The starting design was a 119-residue nanobody (VHH) modelled against a ComF family protein from Cyanophyceae.

Target sequence: MRQRQRYWRGSLPLFPWGYYQQDLKRAIATMKYNNQPELGALFGQWLALSWLESRIVERLPLQIVPVPLHRDKLKSRGFNQAALIAEGFCRALELPLAPAGLIRQRPTQSMFHLSLTERQANLENAFCLGHGLERQRWLLLCDDIYTTGTTARSAATVLRKAGYKVLGIITVAVALPDQLADPTVKAASIKASVHSTTAP

Starting nanobody: QGQLVESGGGLVQPGGSLRLSCADAGSFFSYTAVAWYRQAPGKERELVARIIGYSRITYADFVKGRFTISRDNAKSTLYLQMNSLKPEDTAMYYCARRDIRRPGSDYYWGQGTRVTVSA

The predicted pose of the binder on its target:
Amino acid sequence: MRQRQRYWRGSLPLFPWGYYQQDLKRAIATMKYNNQPELGALFGQWLALSWLESRIVERLPLQIVPVPLHRDKLKSRGFNQAALIAEGFCRALELPLAPAGLIRQRPTQSMFHLSLTERQANLENAFCLGHGLERQRWLLLCDDIYTTGTTARSAATVLRKAGYKVLGIITVAVALPDQLADPTVKAASIKASVHSTTAP
Amino acid sequence: QGQLVESGGGLVQPGGSLRLSCADAGSFFSYTAVAWYRQAPGKERELVARIIGYSRITYADFVKGRFTISRDNAKSTLYLQMNSLKPEDTAMYYCARRDIRRPGSDYYWGQGTRVTVSA
């Protein structure tokens, strides 16, 4: 079940725990849809152990920043899975967390003409700075699933534009290329998200 | 897991040095956090220095380069070299160990060794 931790040396390195398939896909769905938020801490623990084994960035001073959940999903679900994963990761490694370091942008007046679906699309990757971020530390974003990378890049851009150092993003899962062709998955290239697995 | 046994505490003048040892700190590999904490009278226990995994070391801000945490894996011993000691370093010093593999794990504590820095 555990897969080798992989990373990508582009502008935003990706550190996934495994592929979004089979048992891992079911476990993530159980957390999100069967009201088992305690699985978030377990996933954070798995990521932490994998991080220790990698030893890739062991000496950097880190701060973990969860990707915020959409406001409507937070209300209906009652928790942000990325925050729970980040909490478990930070507790295991005794690292600082900025739970509100990044927040979702609110709808603007110009969006009120749009349908609900169109508004959601416009806000899907719209972030702004929150608070509690430490400039002396390398920020490490945290999310449950890495799909197209659009969310991660948007989050990293906001932080970097404000002068913060962003090391990359940790995720429990990374989506497979055929899952990216699924109409329910937002399309954007997930190029080289796993360093050794895609031969051209 | 066994009892952690600290030693090396004592009375020392300001500016002096002490070396604390912690026997039976267990394996320092992979999935273990080992640390020194201290507690002065009337204060909460606070981190002094910690090693997580192979070489991830954290020092409390008050250390300011004066203390060095180290380990000897062959002897299962954790050390704290304390230099340039100040009266405010007076406290009980505890060795602590945590198994990172256990979700929600807490530190397992030794009995402590007293350090007194005379004014």

Residues were numbered sequentially along each chain, without an antibody numbering scheme. The binder sat across a patch of target helices and neighbouring loops. Tyr31 in CDR1 lay against target Leu49 and Glu53, CDR2 reached the loops around target Glu58 and Glu94, and CDR3 spanned the surface from target Gln45 to Glu94. All structures and binding outcomes described here were computed rather than measured.

Round 1 put phenylalanine in place of binder Pro103, and the variant was predicted to perform better than the starting design. Proline at this CDR3 position had only grazed target Leu42 and Gln45, whereas phenylalanine packed against both and against Ala41. Fuller coverage of the helix probably outweighed the loss of some contacts elsewhere, to target Glu58 and Leu49. The variant became the parent sequence.

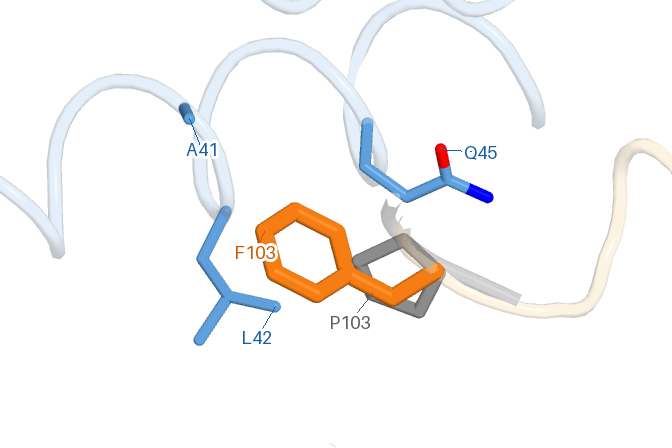
Phenylalanine (orange) in place of binder Pro103 (gray), with target Ala41, Leu42 and Gln45 (blue). Each close-up shows one of several predicted models, with close polar atoms joined by dashes; the text goes by what most predictions agree on, which may be fewer bonds.

Round 2 modified the binder with proline in place of Arg50, and predicted affinity fell sharply. The CDR2 arginine had rested against target Glu94 and formed a salt bridge with it. The variant could not be placed reliably on the target, plausibly because proline removed the positive charge and constrained the backbone.

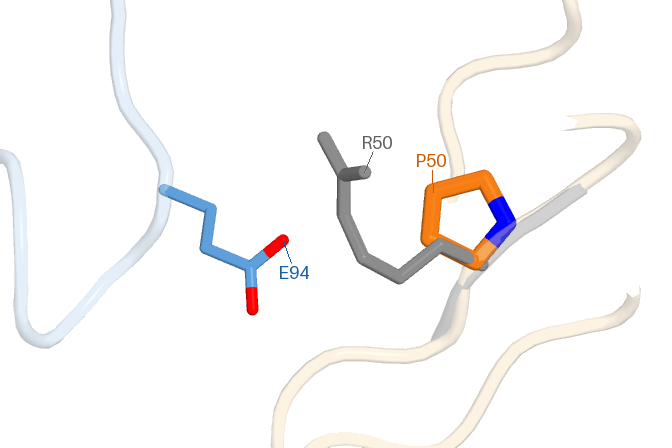
Proline in place of binder Arg50, overlaid on the parent pose, with target Glu94.

In round 3, tryptophan in place of binder Phe103 made for a worse predicted binder. Tryptophan kept the packing on target Gln45 but lost Ala41 and Leu42, suggesting that the larger ring fitted this helical surface less well. Elsewhere, binder Arg56 regained a hydrogen bond to the backbone of target Glu58, while binder Arg98 lost one to that of target Arg91.

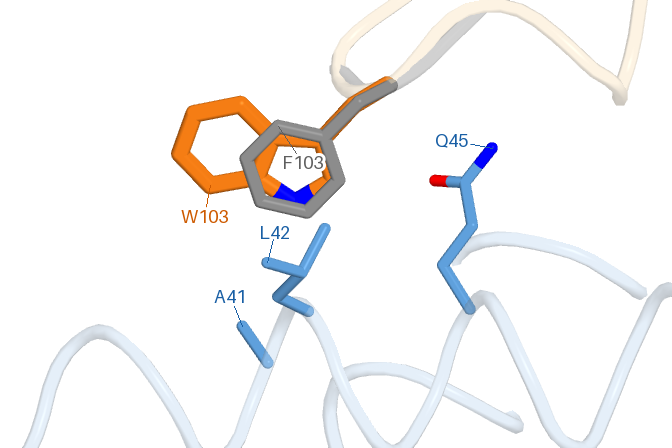
Tryptophan in place of binder Phe103, with target Ala41, Leu42 and Gln45.

The round 4 variant, with histidine in place of binder Ile52, behaved as a severely compromised binder in the predictions. Isoleucine had nestled against target Leu93 and Glu94 from CDR2, and no dependable pose emerged after the swap. A flat, polar ring was probably a poor substitute for the branched hydrocarbon.

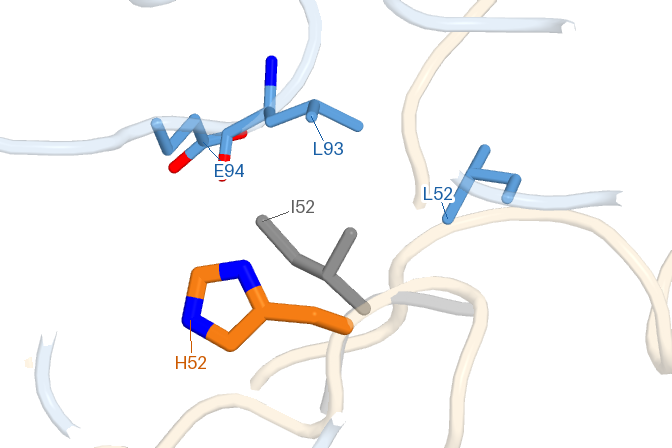
Histidine in place of binder Ile52, overlaid on the parent pose, with target Leu52, Leu93 and Glu94.

Round 5 combined proline in place of binder Arg101 with leucine in place of Phe103, and predicted engagement of the target waned greatly. The backbone of Arg101 had hydrogen-bonded to target Gln45, beside the patch covered by Phe103. The variant's placement was uncertain. Proline may have disturbed the CDR3 backbone and leucine may have covered less surface, but the effects could not be separated.

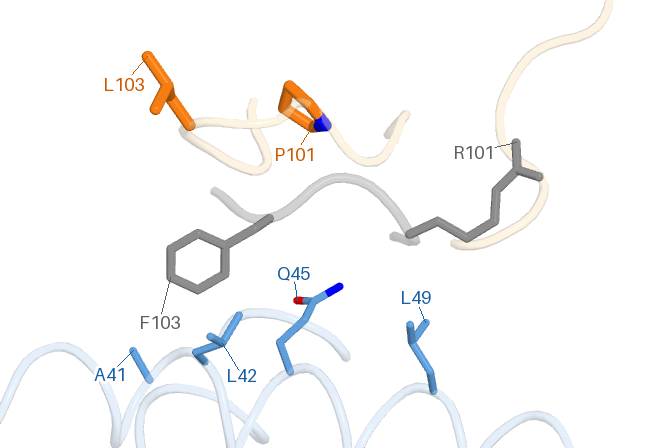
Proline and leucine in place of binder Arg101 and Phe103, overlaid on the parent pose, with target Ala41, Leu42, Gln45 and Leu49.

In round 6, isoleucine in place of binder Ser30 was computed to be an affinity-enhancing change. The CDR1 serine had made no consistent contact, whereas isoleucine lay against target Glu53, presumably using the nonpolar stretch of that side chain. This swap joined Phe103 in the parent sequence.

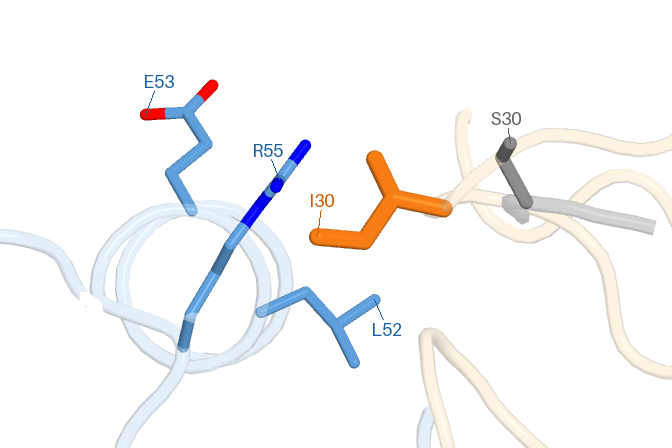
Isoleucine in place of binder Ser30, with target Leu52, Glu53 and Arg55.

With alanine in place of binder Ile52, the round 7 variant was predicted to perform far worse than the parent sequence. No reliable binding mode was found, and a methyl group was probably too short to preserve the packing on target Leu93 and Glu94. Together with the histidine result, this suggested a need for both bulk and nonpolar character.

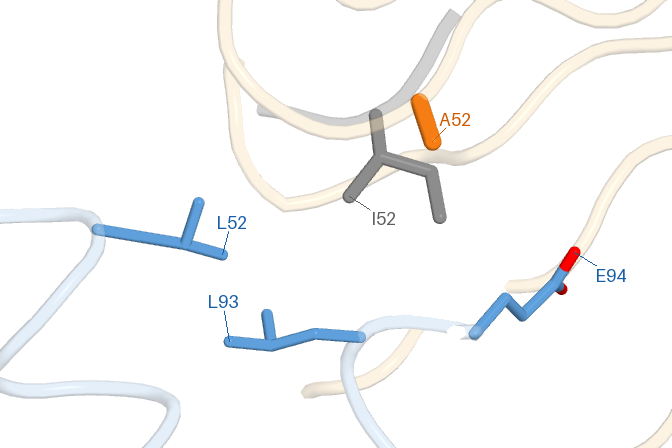
Alanine in place of binder Ile52, with target Leu52, Leu93 and Glu94.

Round 8 gave the binder glutamine in place of Ser55 and isoleucine in place of Arg98, and modelled affinity fell steeply. Ser55 had merely brushed target Glu58, but Arg98 in CDR3 had formed a salt bridge with target Glu94 and a hydrogen bond to the backbone of Ala92. The variant had no well-defined pose. Loss of the arginine seemed the likelier cause, although neither swap was tested alone.

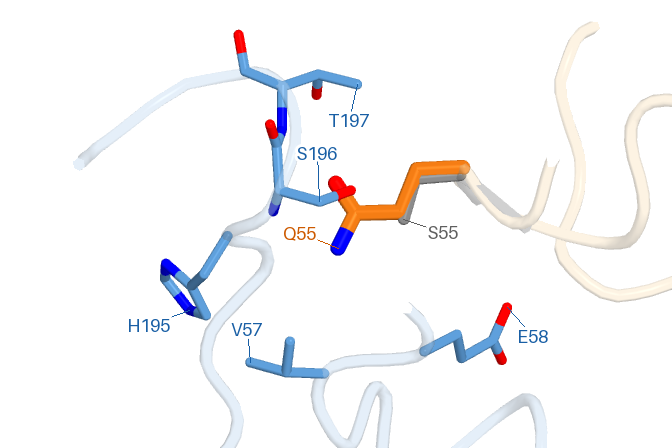
Glutamine in place of binder Ser55, overlaid on the parent pose, with target Val57, Glu58, His195, Ser196 and Thr197.

In round 9, methionine in place of binder Arg50 and tryptophan in place of Ser55 made for a far worse predicted binder. The complex could not be modelled with confidence. Methionine lacked the charge for the salt bridge to target Glu94, and tryptophan added bulk where serine had just reached target Glu58. Either or both could have been responsible.

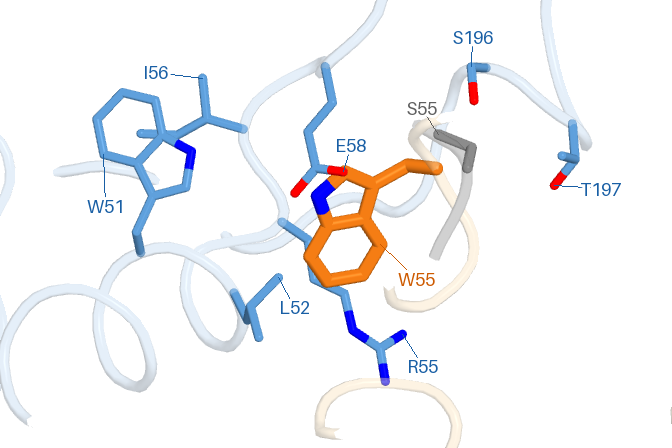
Tryptophan in place of binder Ser55, overlaid on the parent pose, with target Trp51, Leu52, Arg55, Ile56, Glu58, Ser196 and Thr197.

The round 10 variant, with methionine in place of binder Ile30, behaved in the models as a weaker binder than the parent sequence. Both side chains packed against target Glu53, so the contacts did not explain the difference.

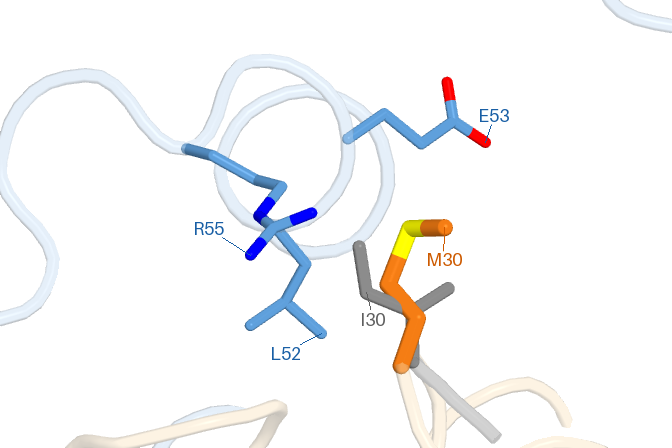
Methionine in place of binder Ile30, with target Leu52, Glu53 and Arg55.

Round 11 paired glutamate in place of binder Ile30 with leucine in place of Arg101, and predicted engagement waned sharply. Glutamate gave up the packing on target Glu53 and only skimmed target Leu52, while binder Ile100 lost its contact with target Ala92. Leucine, like arginine, hydrogen-bonded through its backbone to target Gln45 and lay against Leu49. Repulsion between the new glutamate and Glu53 was plausible, but both swaps made the binder more negative near an acidic surface, and neither could be singled out.

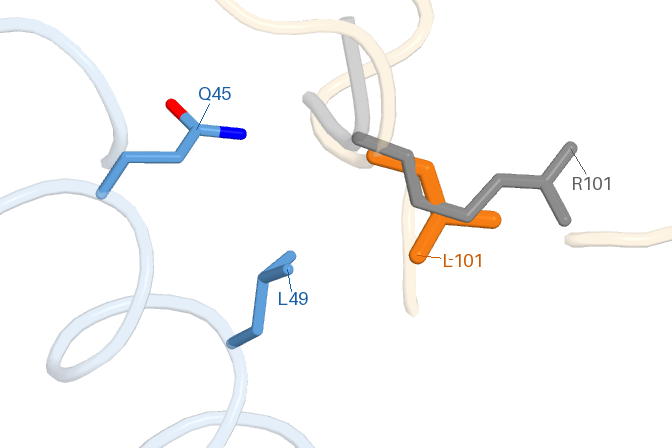
Leucine in place of binder Arg101, with target Gln45 and Leu49.

In round 12, tyrosine in place of binder Arg50 was predicted to be a strongly affinity-reducing change. No trustworthy pose remained, and a neutral ring could not reproduce the salt bridge to target Glu94. Variants bearing proline, methionine and tyrosine here had all fared badly, pointing to a need for positive charge that size alone did not meet.

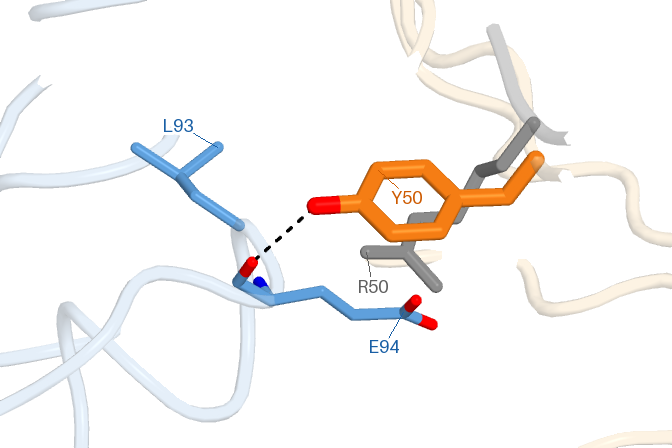
Tyrosine in place of binder Arg50, overlaid on the parent pose, with target Leu93 and Glu94.

With arginine in place of binder Tyr54 and aspartate in place of Ser55, the round 13 variant was predicted to outperform the parent sequence. Both old CDR2 residues had made only glancing contact with target Glu58. Arg54 engaged that glutamate through packing, a salt bridge and a hydrogen bond from its own backbone, and also hydrogen-bonded to the backbone of target Leu52 and Ser54. Asp55 formed a salt bridge with target Arg59. These gains apparently outweighed the like charges nearby, with binder Arg54 close to target Arg55 and binder Asp55 close to target Glu58. Both swaps were carried forward.

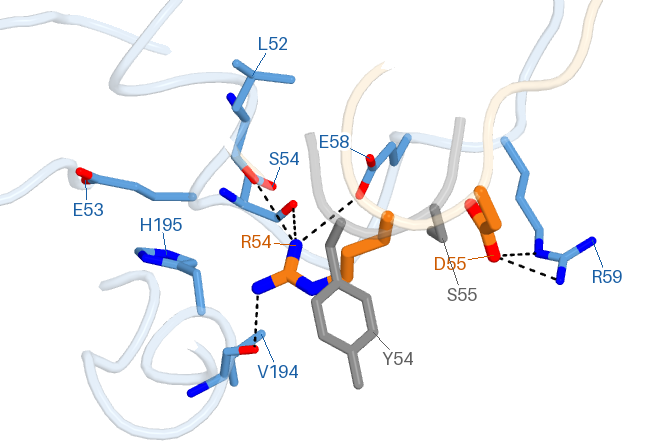
Arginine and aspartate in place of binder Tyr54 and Ser55, with target Leu52, Glu53, Ser54, Glu58, Arg59, Val194 and His195.

Round 14 introduced methionine in place of binder Phe29, and predicted affinity held roughly steady. Neither residue made lasting contact with the target, consistent with a CDR1 position outside the interface. The parent sequence kept phenylalanine.

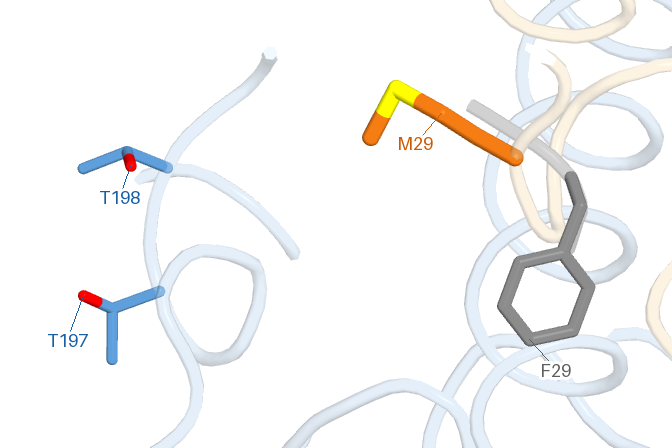
Methionine in place of binder Phe29, with target Thr197 and Thr198.

In round 15, serine in place of binder Asp55 made for essentially unchanged predicted binding. The salt bridge to target Arg59 disappeared, but a hydrogen bond replaced the like-charge pairing with target Glu58, and binder Ile30 recovered packing on target Glu53 that had lapsed in the parent sequence. Since aspartate was dispensable, Arg54 probably accounted for most of the gain in round 13. The parent sequence retained Asp55.

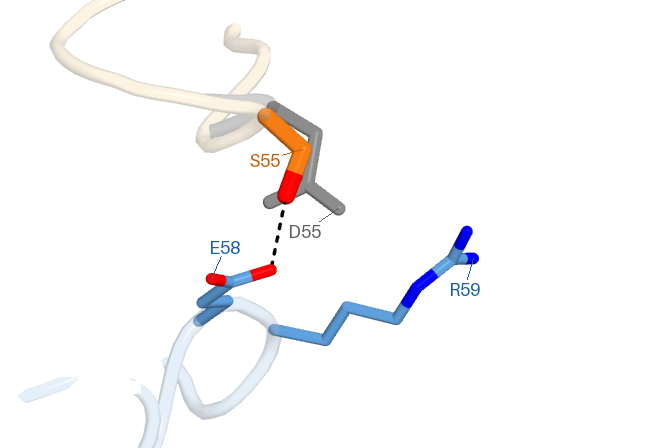
Serine in place of binder Asp55, with target Glu58 and Arg59.

The best design overall was that of round 13, which differed from the start by Ile30, Arg54, Asp55 and Phe103. It was predicted to bind far better than the starting design, with a confidently modelled interface.

Final nanobody: QGQLVESGGGLVQPGGSLRLSCADAGSFFIYTAVAWYRQAPGKERELVARIIGRDRITYADFVKGRFTISRDNAKSTLYLQMNSLKPEDTAMYYCARRDIRRFGSDYYWGQGTRVTVSA

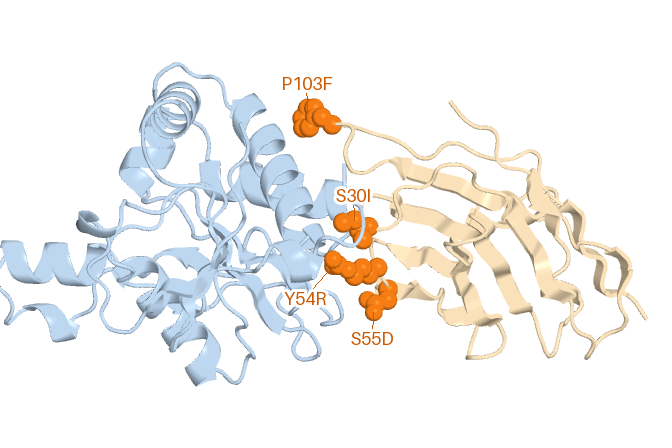
The whole final complex, with the target in pale blue, the binder in pale orange and side chains that differ from the start as orange spheres.

Overall, the predictions favoured positive charge facing the target's loop glutamates: binder Arg50 and probably Arg98 at target Glu94, and binder Arg54 at target Glu58. They also favoured well-fitted nonpolar side chains, with binder Ile52 against target Leu93 and Glu94, binder Phe103 on target Ala41, Leu42 and Gln45, and binder Ile30 near target Glu53. Binder Tyr31, Arg56, Ile100 and Tyr107 made further contacts but were never varied, while position 29 tolerated methionine and position 55 accepted serine or aspartate. The predictions disfavoured neutral residues at binder position 50, small or polar ones at 52, tryptophan at 103 and methionine at 30. On the less certain evidence of paired swaps, they also argued against glutamate at 30, proline at 101 and the loss of Arg98.